The target is an HD domain-containing protein from Actinomycetes, with this sequence: MESIDVIADRIAARAHEGQVDKSGVDYIAHLRRVAQRVQPNTVDARAAALLHDVLEDTSVTPDELTLAGMPPHVVRAVELLTRRRGLSNSDYYAQIRGNALALAVKLADIADNSDPSRLSSLDLPTQQRLREKYSTARQQLSGR

Its binding site combines helices and loops, and the starting binder is a nanobody, numbered sequentially along its chain: EVQLVESGGGLVQAGGSLRLSCVASGITLGDGRNAWYRQPPGNERDWVATIQGSWKNYADSVKGRFTVSRDNAKNTLYLQMNSLEPEDTATYYCWDKLNEIWGQGTLVTVSS

A model of the two together, with the target as the first chain:
Amino acid sequence: MESIDVIADRIAARAHEGQVDKSGVDYIAHLRRVAQRVQPNTVDARAAALLHDVLEDTSVTPDELTLAGMPPHVVRAVELLTRRRGLSNSDYYAQIRGNALALAVKLADIADNSDPSRLSSLDLPTQQRLREKYSTARQQLSGR
Amino acid sequence: EVQLVESGGGLVQAGGSLRLSCVASGITLGDGRNAWYRQPPGNERDWVATIQGSWKNYADSVKGRFTVSRDNAKNTLYLQMNSLEPEDTATYYCWDKLNEIWGQGTLVTVSS
Repeated sequence: MESIDVIADRIAARAHEGQVDKSGVDYIAHLRRVAQRVQPNTVDARAAALLHDVLEDTSVTPDELTLAGMPPHVVRAVELLTRRRGLSNSDYYAQIRGNALALAVKLADIADNSDPSRLSSLDLPTQQRLREKYSTARQQLSGR
Repeated sequence: EVQLVESGGGLVQAGGSLRLSCVASGITLGDGRNAWYRQPPGNERDWVATIQGSWKNYADSVKGRFTVSRDNAKNTLYLQMNSLEPEDTATYYCWDKLNEIWGQGTLVTVSS
């Protein structure tokens, strides 16, 4: 059987096909960098990292992830990483803070998005907003 | 003040059409990542459509019937909804990924 991170990569690549980041680079590249960065770098953490936006922007469902072989704790982490209408930023970060896998993935996601080379390609007002956003996010994830 | 404000909802017969608008204030939508979601009565939020640059993606249940678009001159995100079905009844929300903000929602009711 294929490892679940290989399966997760295939799902993410298909689901995000054609999507690009603000620099015009395929979105799957961001997901793969997050998977490389996540600590501890377990198969489960890589799978969750690859899938962390799939419930937010695509037609993929939690049941489809389960049927593809994702363990319940991977599916749960992806659900916690997914924004929902009516969930405050404070509550969103609190639910992530309470789940070790989701926390590890979110920290890796923030680190990739905060990479100076990625930020420097954006206009200055956007860079400032993102630096403030990610500073606040890190603070909330530490429990403060 | 940063806001997203949806409008264009209302009561419509099955088979009809509506165009939803989402006007952004305090931010520029540009080529950013924006989405439409909906919350049917008594149910959880469902993803409907995403636009990012020229890339568009749709939930299977709305493909071929709904079109997402953006007019940067008006700083407005749109959802054109055709061939409406009673199952499309929901409060529709727009979302901006960069600033992580939601609109207040606009109710669409599709009668049979």

All structures and binding effects described here are computed, and none has been measured.

Think of the site in four parts: a loop from G18 to K22, an acidic helical patch (D53, E56, D57), an arginine-rich loop (R83 to R85), and a helix carrying R129, L130 and K133. The nanobody's CDR2 meets the first loop, CDR1 reaches the acidic patch, and CDR3 spans that patch, the arginine loop and the helix. Framework residues also lie against the patch and the arginine loop. We compare each mutant with the working design, meaning the best one so far.

The first mutant combines R33T and L98I. Binder R33, in CDR1, forms salt bridges with target D53 and D57 and a hydrogen bond with Y27, while L98, in CDR3, rests against target R129 and L130. It would seem that the pair leaves predicted affinity lower. No reliable bound arrangement emerges. Threonine cannot replace the salt bridges, and isoleucine branches closer to the backbone than leucine, so either substitution could be responsible.

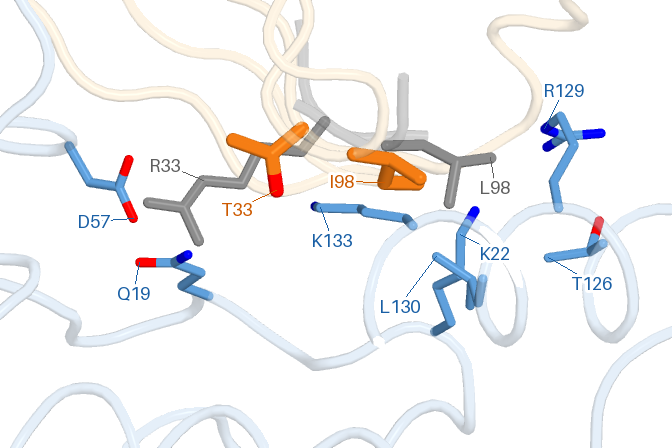
R33T and L98I near target D57, R129 and L130, with old side chains in gray, new ones in orange and target residues in blue. Each close-up shows one of several predicted models, with close polar atoms joined by dashes; the text goes by what most predictions agree on, which may be fewer bonds.

Next come W55L and W95I. In CDR2, W55 lies against target G18 and Q19 and hydrogen-bonds to the E17 backbone; in CDR3, W95 leans on target R83. This variant's predicted affinity decreases, and its placement on the target is uncertain. Losing broad aromatic surfaces is a plausible cause, though we cannot say which matters more.

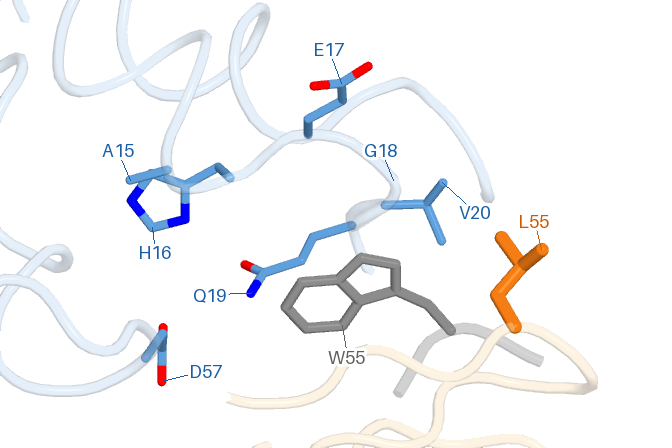
W55L beside target E17, G18 and Q19.

Now consider N57R in CDR2, where the asparagine hydrogen-bonds to the backbone of target D57. Taken alone, this substitution is predicted to make binding tighter. The arginine bonds instead to the backbone of target A15 and E17, probably helped by its longer reach. Binder R33, T50 and W55 gain packing, while binder K97 and N99 lose their hydrogen bonds to target K133 and R129. N57R enters the working design.

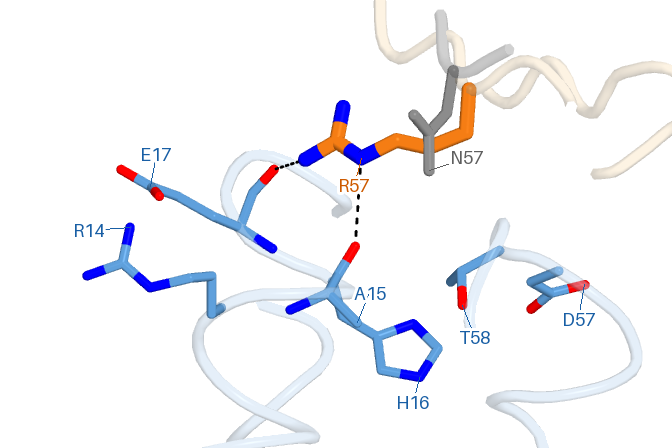
N57R with target A15, E17 and D57.

The following mutant pairs R57Y with N99Y. Binder R57 holds the backbone bonds just described, and N99, in CDR3, now only grazes target R129. Together, the substitutions appear to leave computed affinity higher. The nanobody shifts: Y57 lies along target G18 and Q19 and hydrogen-bonds to the V20 backbone, while Y99 rests on target R129. Binder Q52 gains a bond to the target D21 backbone and K97 recovers its bond to target K133, although R33 lets go of target Y27 and D53. Tyrosine's flat ring may suit both an exposed loop and an arginine side chain, but this comparison cannot divide the credit. Both substitutions are carried forward.

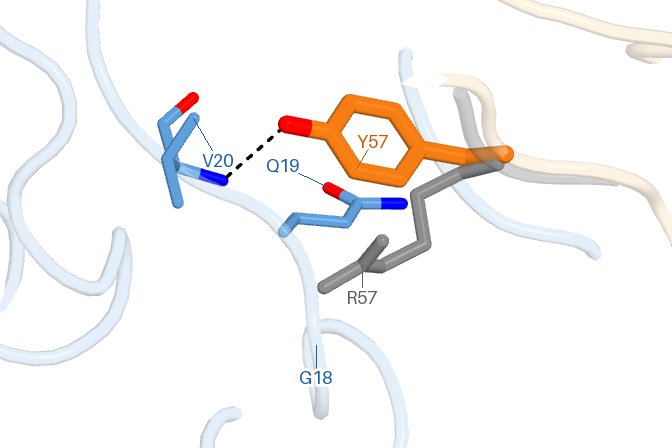
R57Y with target G18, Q19 and V20, the old binder overlaid on the new pose.

G32Y places a ring in CDR1, where glycine makes no lasting contact with the target. The variant's predicted affinity falls sharply. Y32 does reach target D21 and K22, but binder Q52 loses its bond to D21, and binder W55 and W47 lose their packing on target V20 and D57. The bulk may displace its neighbours, or CDR1 may need glycine's flexibility. Notice that adding a contact need not improve an interface.

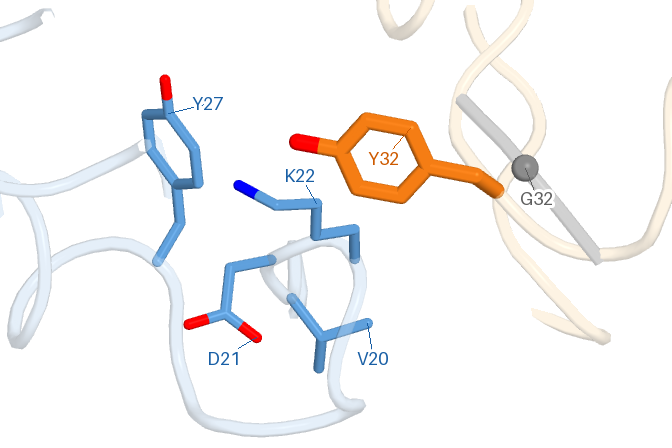
G32Y near target D21 and K22, the old binder overlaid on the new pose.

Y57R restores arginine in place of the tyrosine that touches target G18, Q19 and V20, while keeping binder Y99. This mutant is expected to bind less tightly than the working design. The nanobody shifts again, R57 returns to the backbone of target A15 and E17, and binder Q52 and W55 lose contacts with target D21 and V20. Position 57 is now isolated: in this background tyrosine is preferred, perhaps because it seats CDR2 better along the target loop.

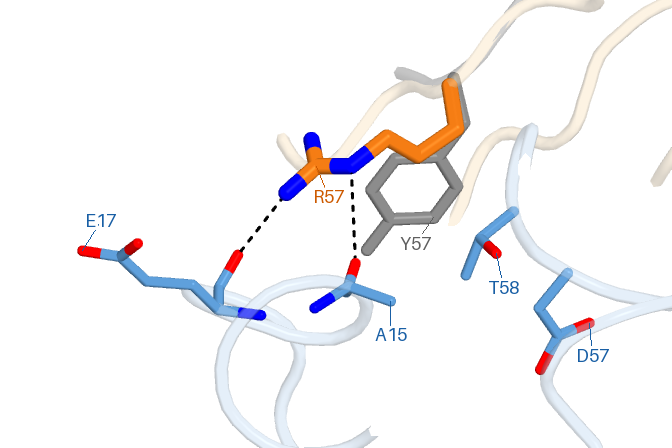
Y57R with target A15, E17 and T58, the old binder overlaid on the new pose.

Turn to K97L in CDR3. The lysine forms a salt bridge with target E56, and its backbone hydrogen-bonds to target K133. It would seem that leucine leaves modelled affinity far lower. There is no dependable structure to inspect, but a reasonable inference is that the acidic patch needs a positive partner here, which a hydrocarbon side chain cannot supply.

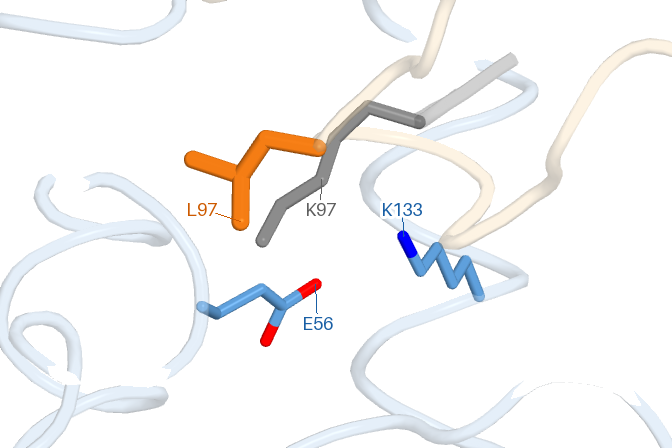
K97L with target E56 and K133.

Next door, L98V shortens a leucine that nestles against target R129 and L130 and bonds to R129 through its backbone. Predicted affinity drops steeply. Valine still touches R129, but the L130 contact and the hydrogen bond are gone, and new salt bridges from binder K97 to target D53 and D57 do not compensate. Leucine's length and shape probably matter, a reading consistent with the earlier mutant containing L98I.

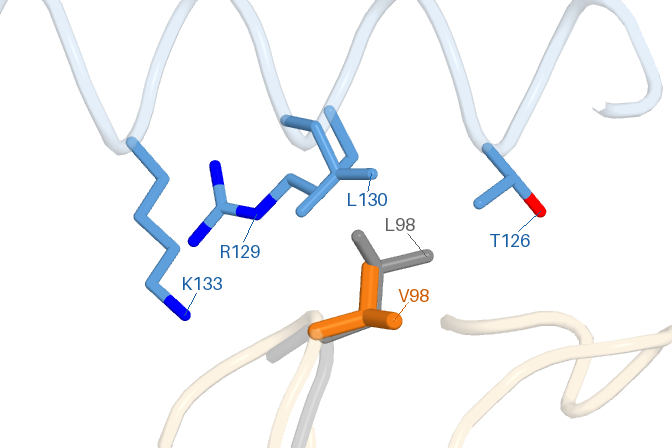
L98V against target R129 and L130.

Y57L puts leucine where the binder's tyrosine covers target G18 and Q19 and bonds to the V20 backbone. On its own, this substitution is predicted to bind the target much less tightly, and the complex cannot be modelled with confidence. Leucine has neither the ring nor the hydroxyl, which suggests that being hydrophobic is not enough here.

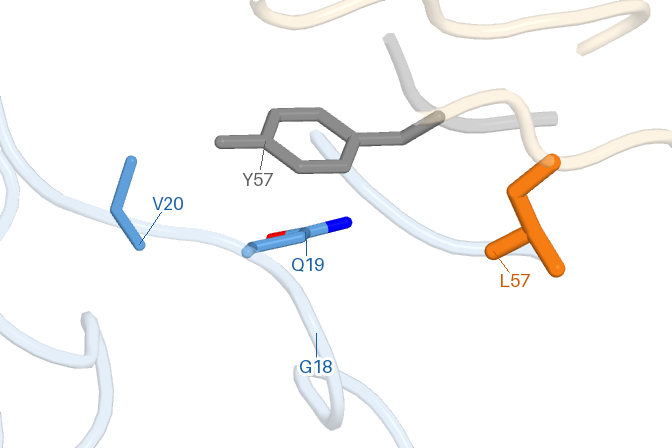
Y57L beside target G18, Q19 and V20.

Q52E, in CDR2, keeps the shape of a glutamine that bonds to the backbone of target V20 and D21 and touches K22, but adds a charge. The substitution appears to leave computed affinity far lower. E52 sits against D21 and K22 without those hydrogen bonds, and binder K97 and L98 lose contacts with the target helix. Glutamate lacks the amide's hydrogen-bond donor and brings negative charge beside D21, either of which could contribute.

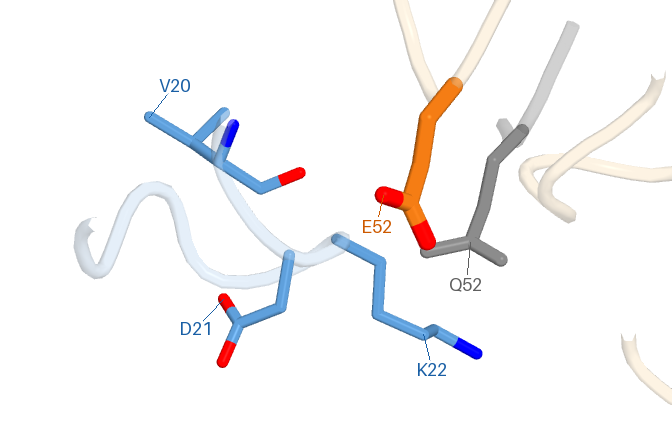
Q52E with target V20, D21 and K22.

Another mutant joins Y57R to E100D. Binder Y57 lies on the target's G18 to V20 stretch, while E100, in CDR3, touches target R83 and K133 and forms a salt bridge with R83. The variant's predicted affinity decreases greatly, with no trustworthy bound geometry. Because Y57R alone costs less, E100D probably adds harm. Aspartate keeps the charge but may be too short to use it well.

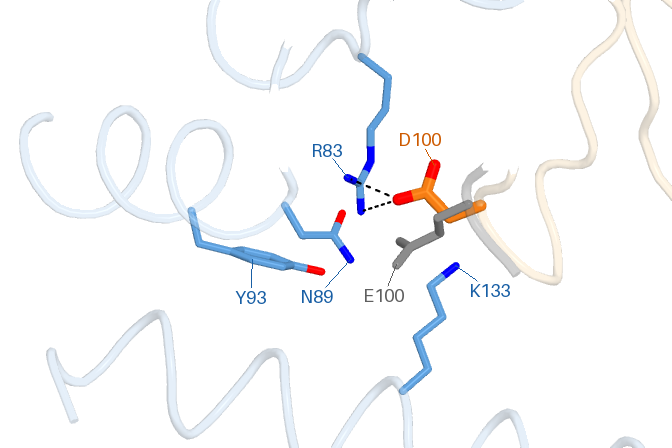
E100D near target R83 and K133.

Now take R33K with Y57L. In the working design, R33 pairs with target D57, and Y57 has the same loop contacts as before. This combination is expected to bind far less tightly, and its position on the target is unresolved. Y57L already produces a large loss by itself, so we learn little about lysine at position 33.

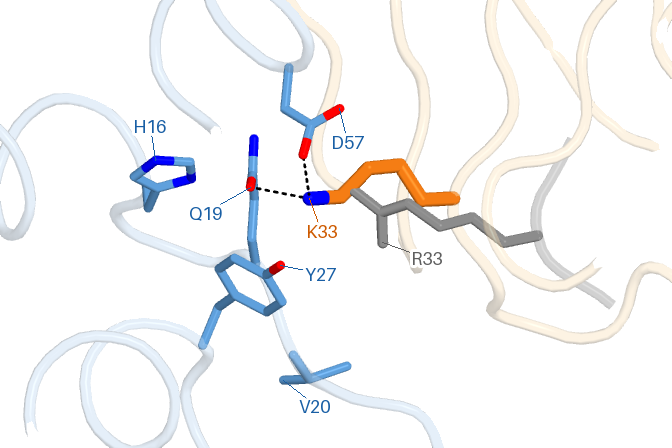
R33K with target Q19, Y27 and D57.

Q52I and Y57N alter two CDR2 residues that between them touch the target loop from G18 to K22 and bond to its backbone. It would seem that the pair leaves predicted affinity much lower. I52 rests on target Q19, N57 merely brushes target A15, D57 and T58, and binder W55 comes away from target V20. CDR2 has probably loosened its hold on the loop, though neither substitution can be blamed separately.

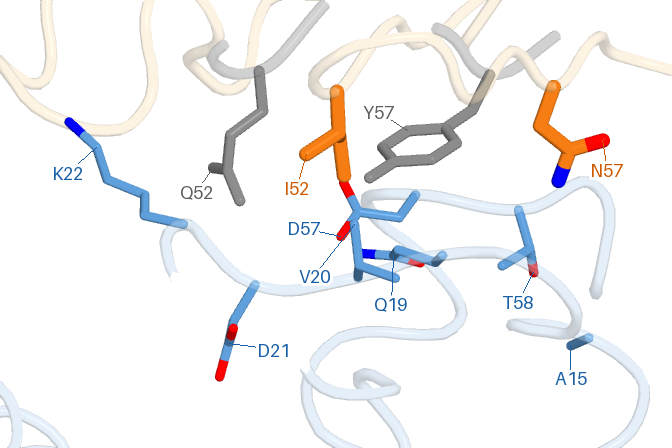
Q52I and Y57N with target Q19, V20, D21 and D57.

R33H changes only the CDR1 arginine that forms a salt bridge with target D57. The variant's computed affinity falls a long way, and no convincing complex results. Histidine is shorter and mostly uncharged at neutral pH, so it probably cannot sustain the bridge. The same reasoning would apply to the threonine tried earlier.

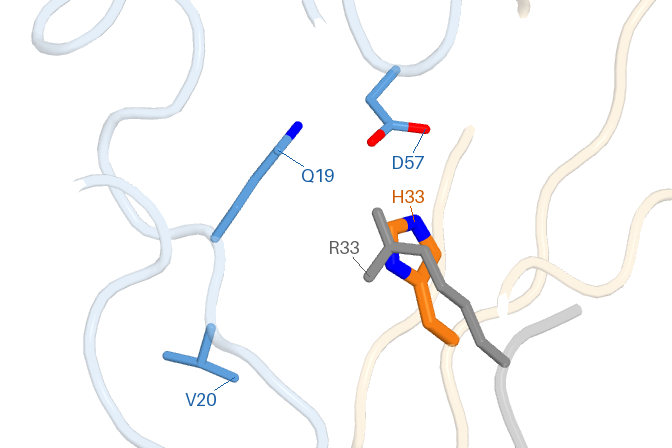
R33H near target Q19, V20 and D57.

W55Y exchanges one aromatic residue for another in CDR2, where tryptophan now touches target V20 and G24. Taken alone, this variant is predicted to bind more tightly than the working design, and it is carried forward. Y55 keeps only the V20 contact, and binder Q52 loses its bonds to the target backbone at V20 and D21, so the contacts do not explain the gain. They do suggest that those bonds are dispensable, making charge the likelier problem with Q52E.

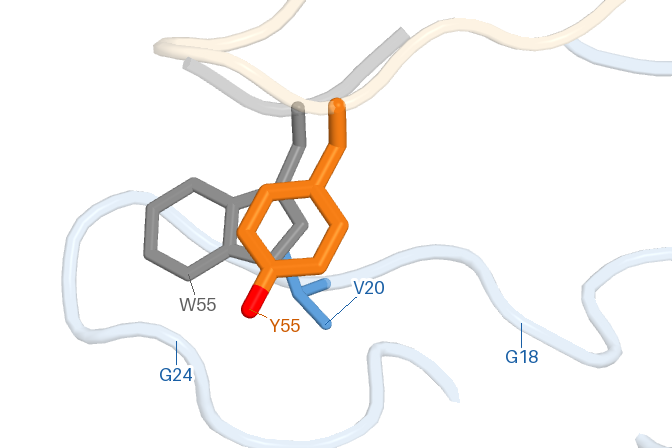
W55Y with target G18, V20 and G24.

Y55M and W95E replace the binder rings resting on target V20 and R83, respectively. The pair appears to leave modelled affinity lower. M55 only skims target G18 and V20, while E95 sits close to the similarly charged target E56. Binder Q52 regains its backbone bonds, but framework G103 loses its bond to target R85. Charge repulsion and poorer packing are both plausible causes, and this mutant cannot separate them.

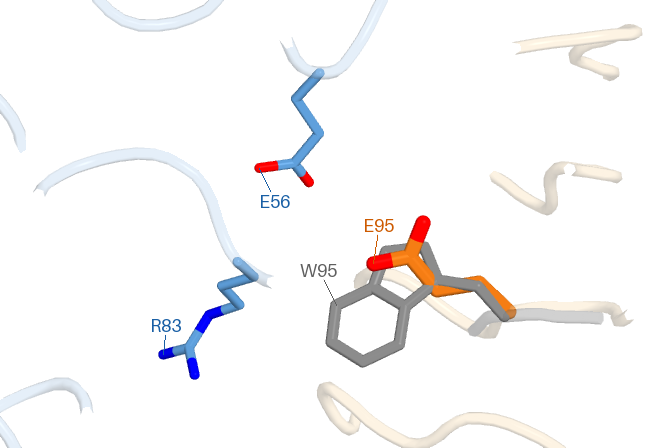
W95E with target E56 and R83.

The best design overall therefore carries W55Y, N57Y and N99Y relative to the start. It is predicted to bind far better than the starting nanobody, and its interface is modelled with confidence. Its sequence is: EVQLVESGGGLVQAGGSLRLSCVASGITLGDGRNAWYRQPPGNERDWVATIQGSYKYYADSVKGRFTVSRDNAKNTLYLQMNSLEPEDTATYYCWDKLYEIWGQGTLVTVSS

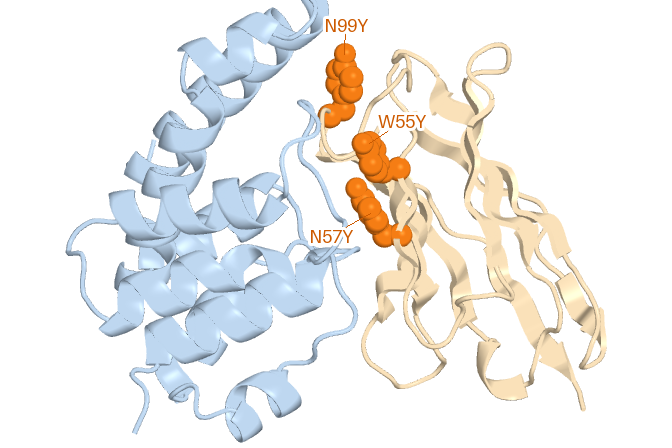
The whole final complex, with the target in pale blue, the binder in pale orange and the side chains that differ from the start as orange spheres.

What, then, does this target want? Along its G18 to K22 loop, the predictions favor tyrosines at binder positions 55 and 57, the latter offering both a packing surface and a hydrogen bond to the V20 backbone. At the acidic patch they favor long, positive side chains, with binder R33 facing target D57 and K97 facing target E56. Against the target's basic residues they favor binder E100 reaching R83 and K133, and L98 fitting against R129 and L130. Binder W95 and Y99 lay rings on target arginines, although neither is tested alone. Framework Y37, W47, Y93 and W102 to Q104 complete the interface and are never varied.

The predictions argue against bulk at position 32, negative charge near target D21 or E56, and loss of the positive charges facing the acidic patch. They also discourage shortening L98 and probably E100, since even a conservative substitution can leave a side chain out of reach of its partner.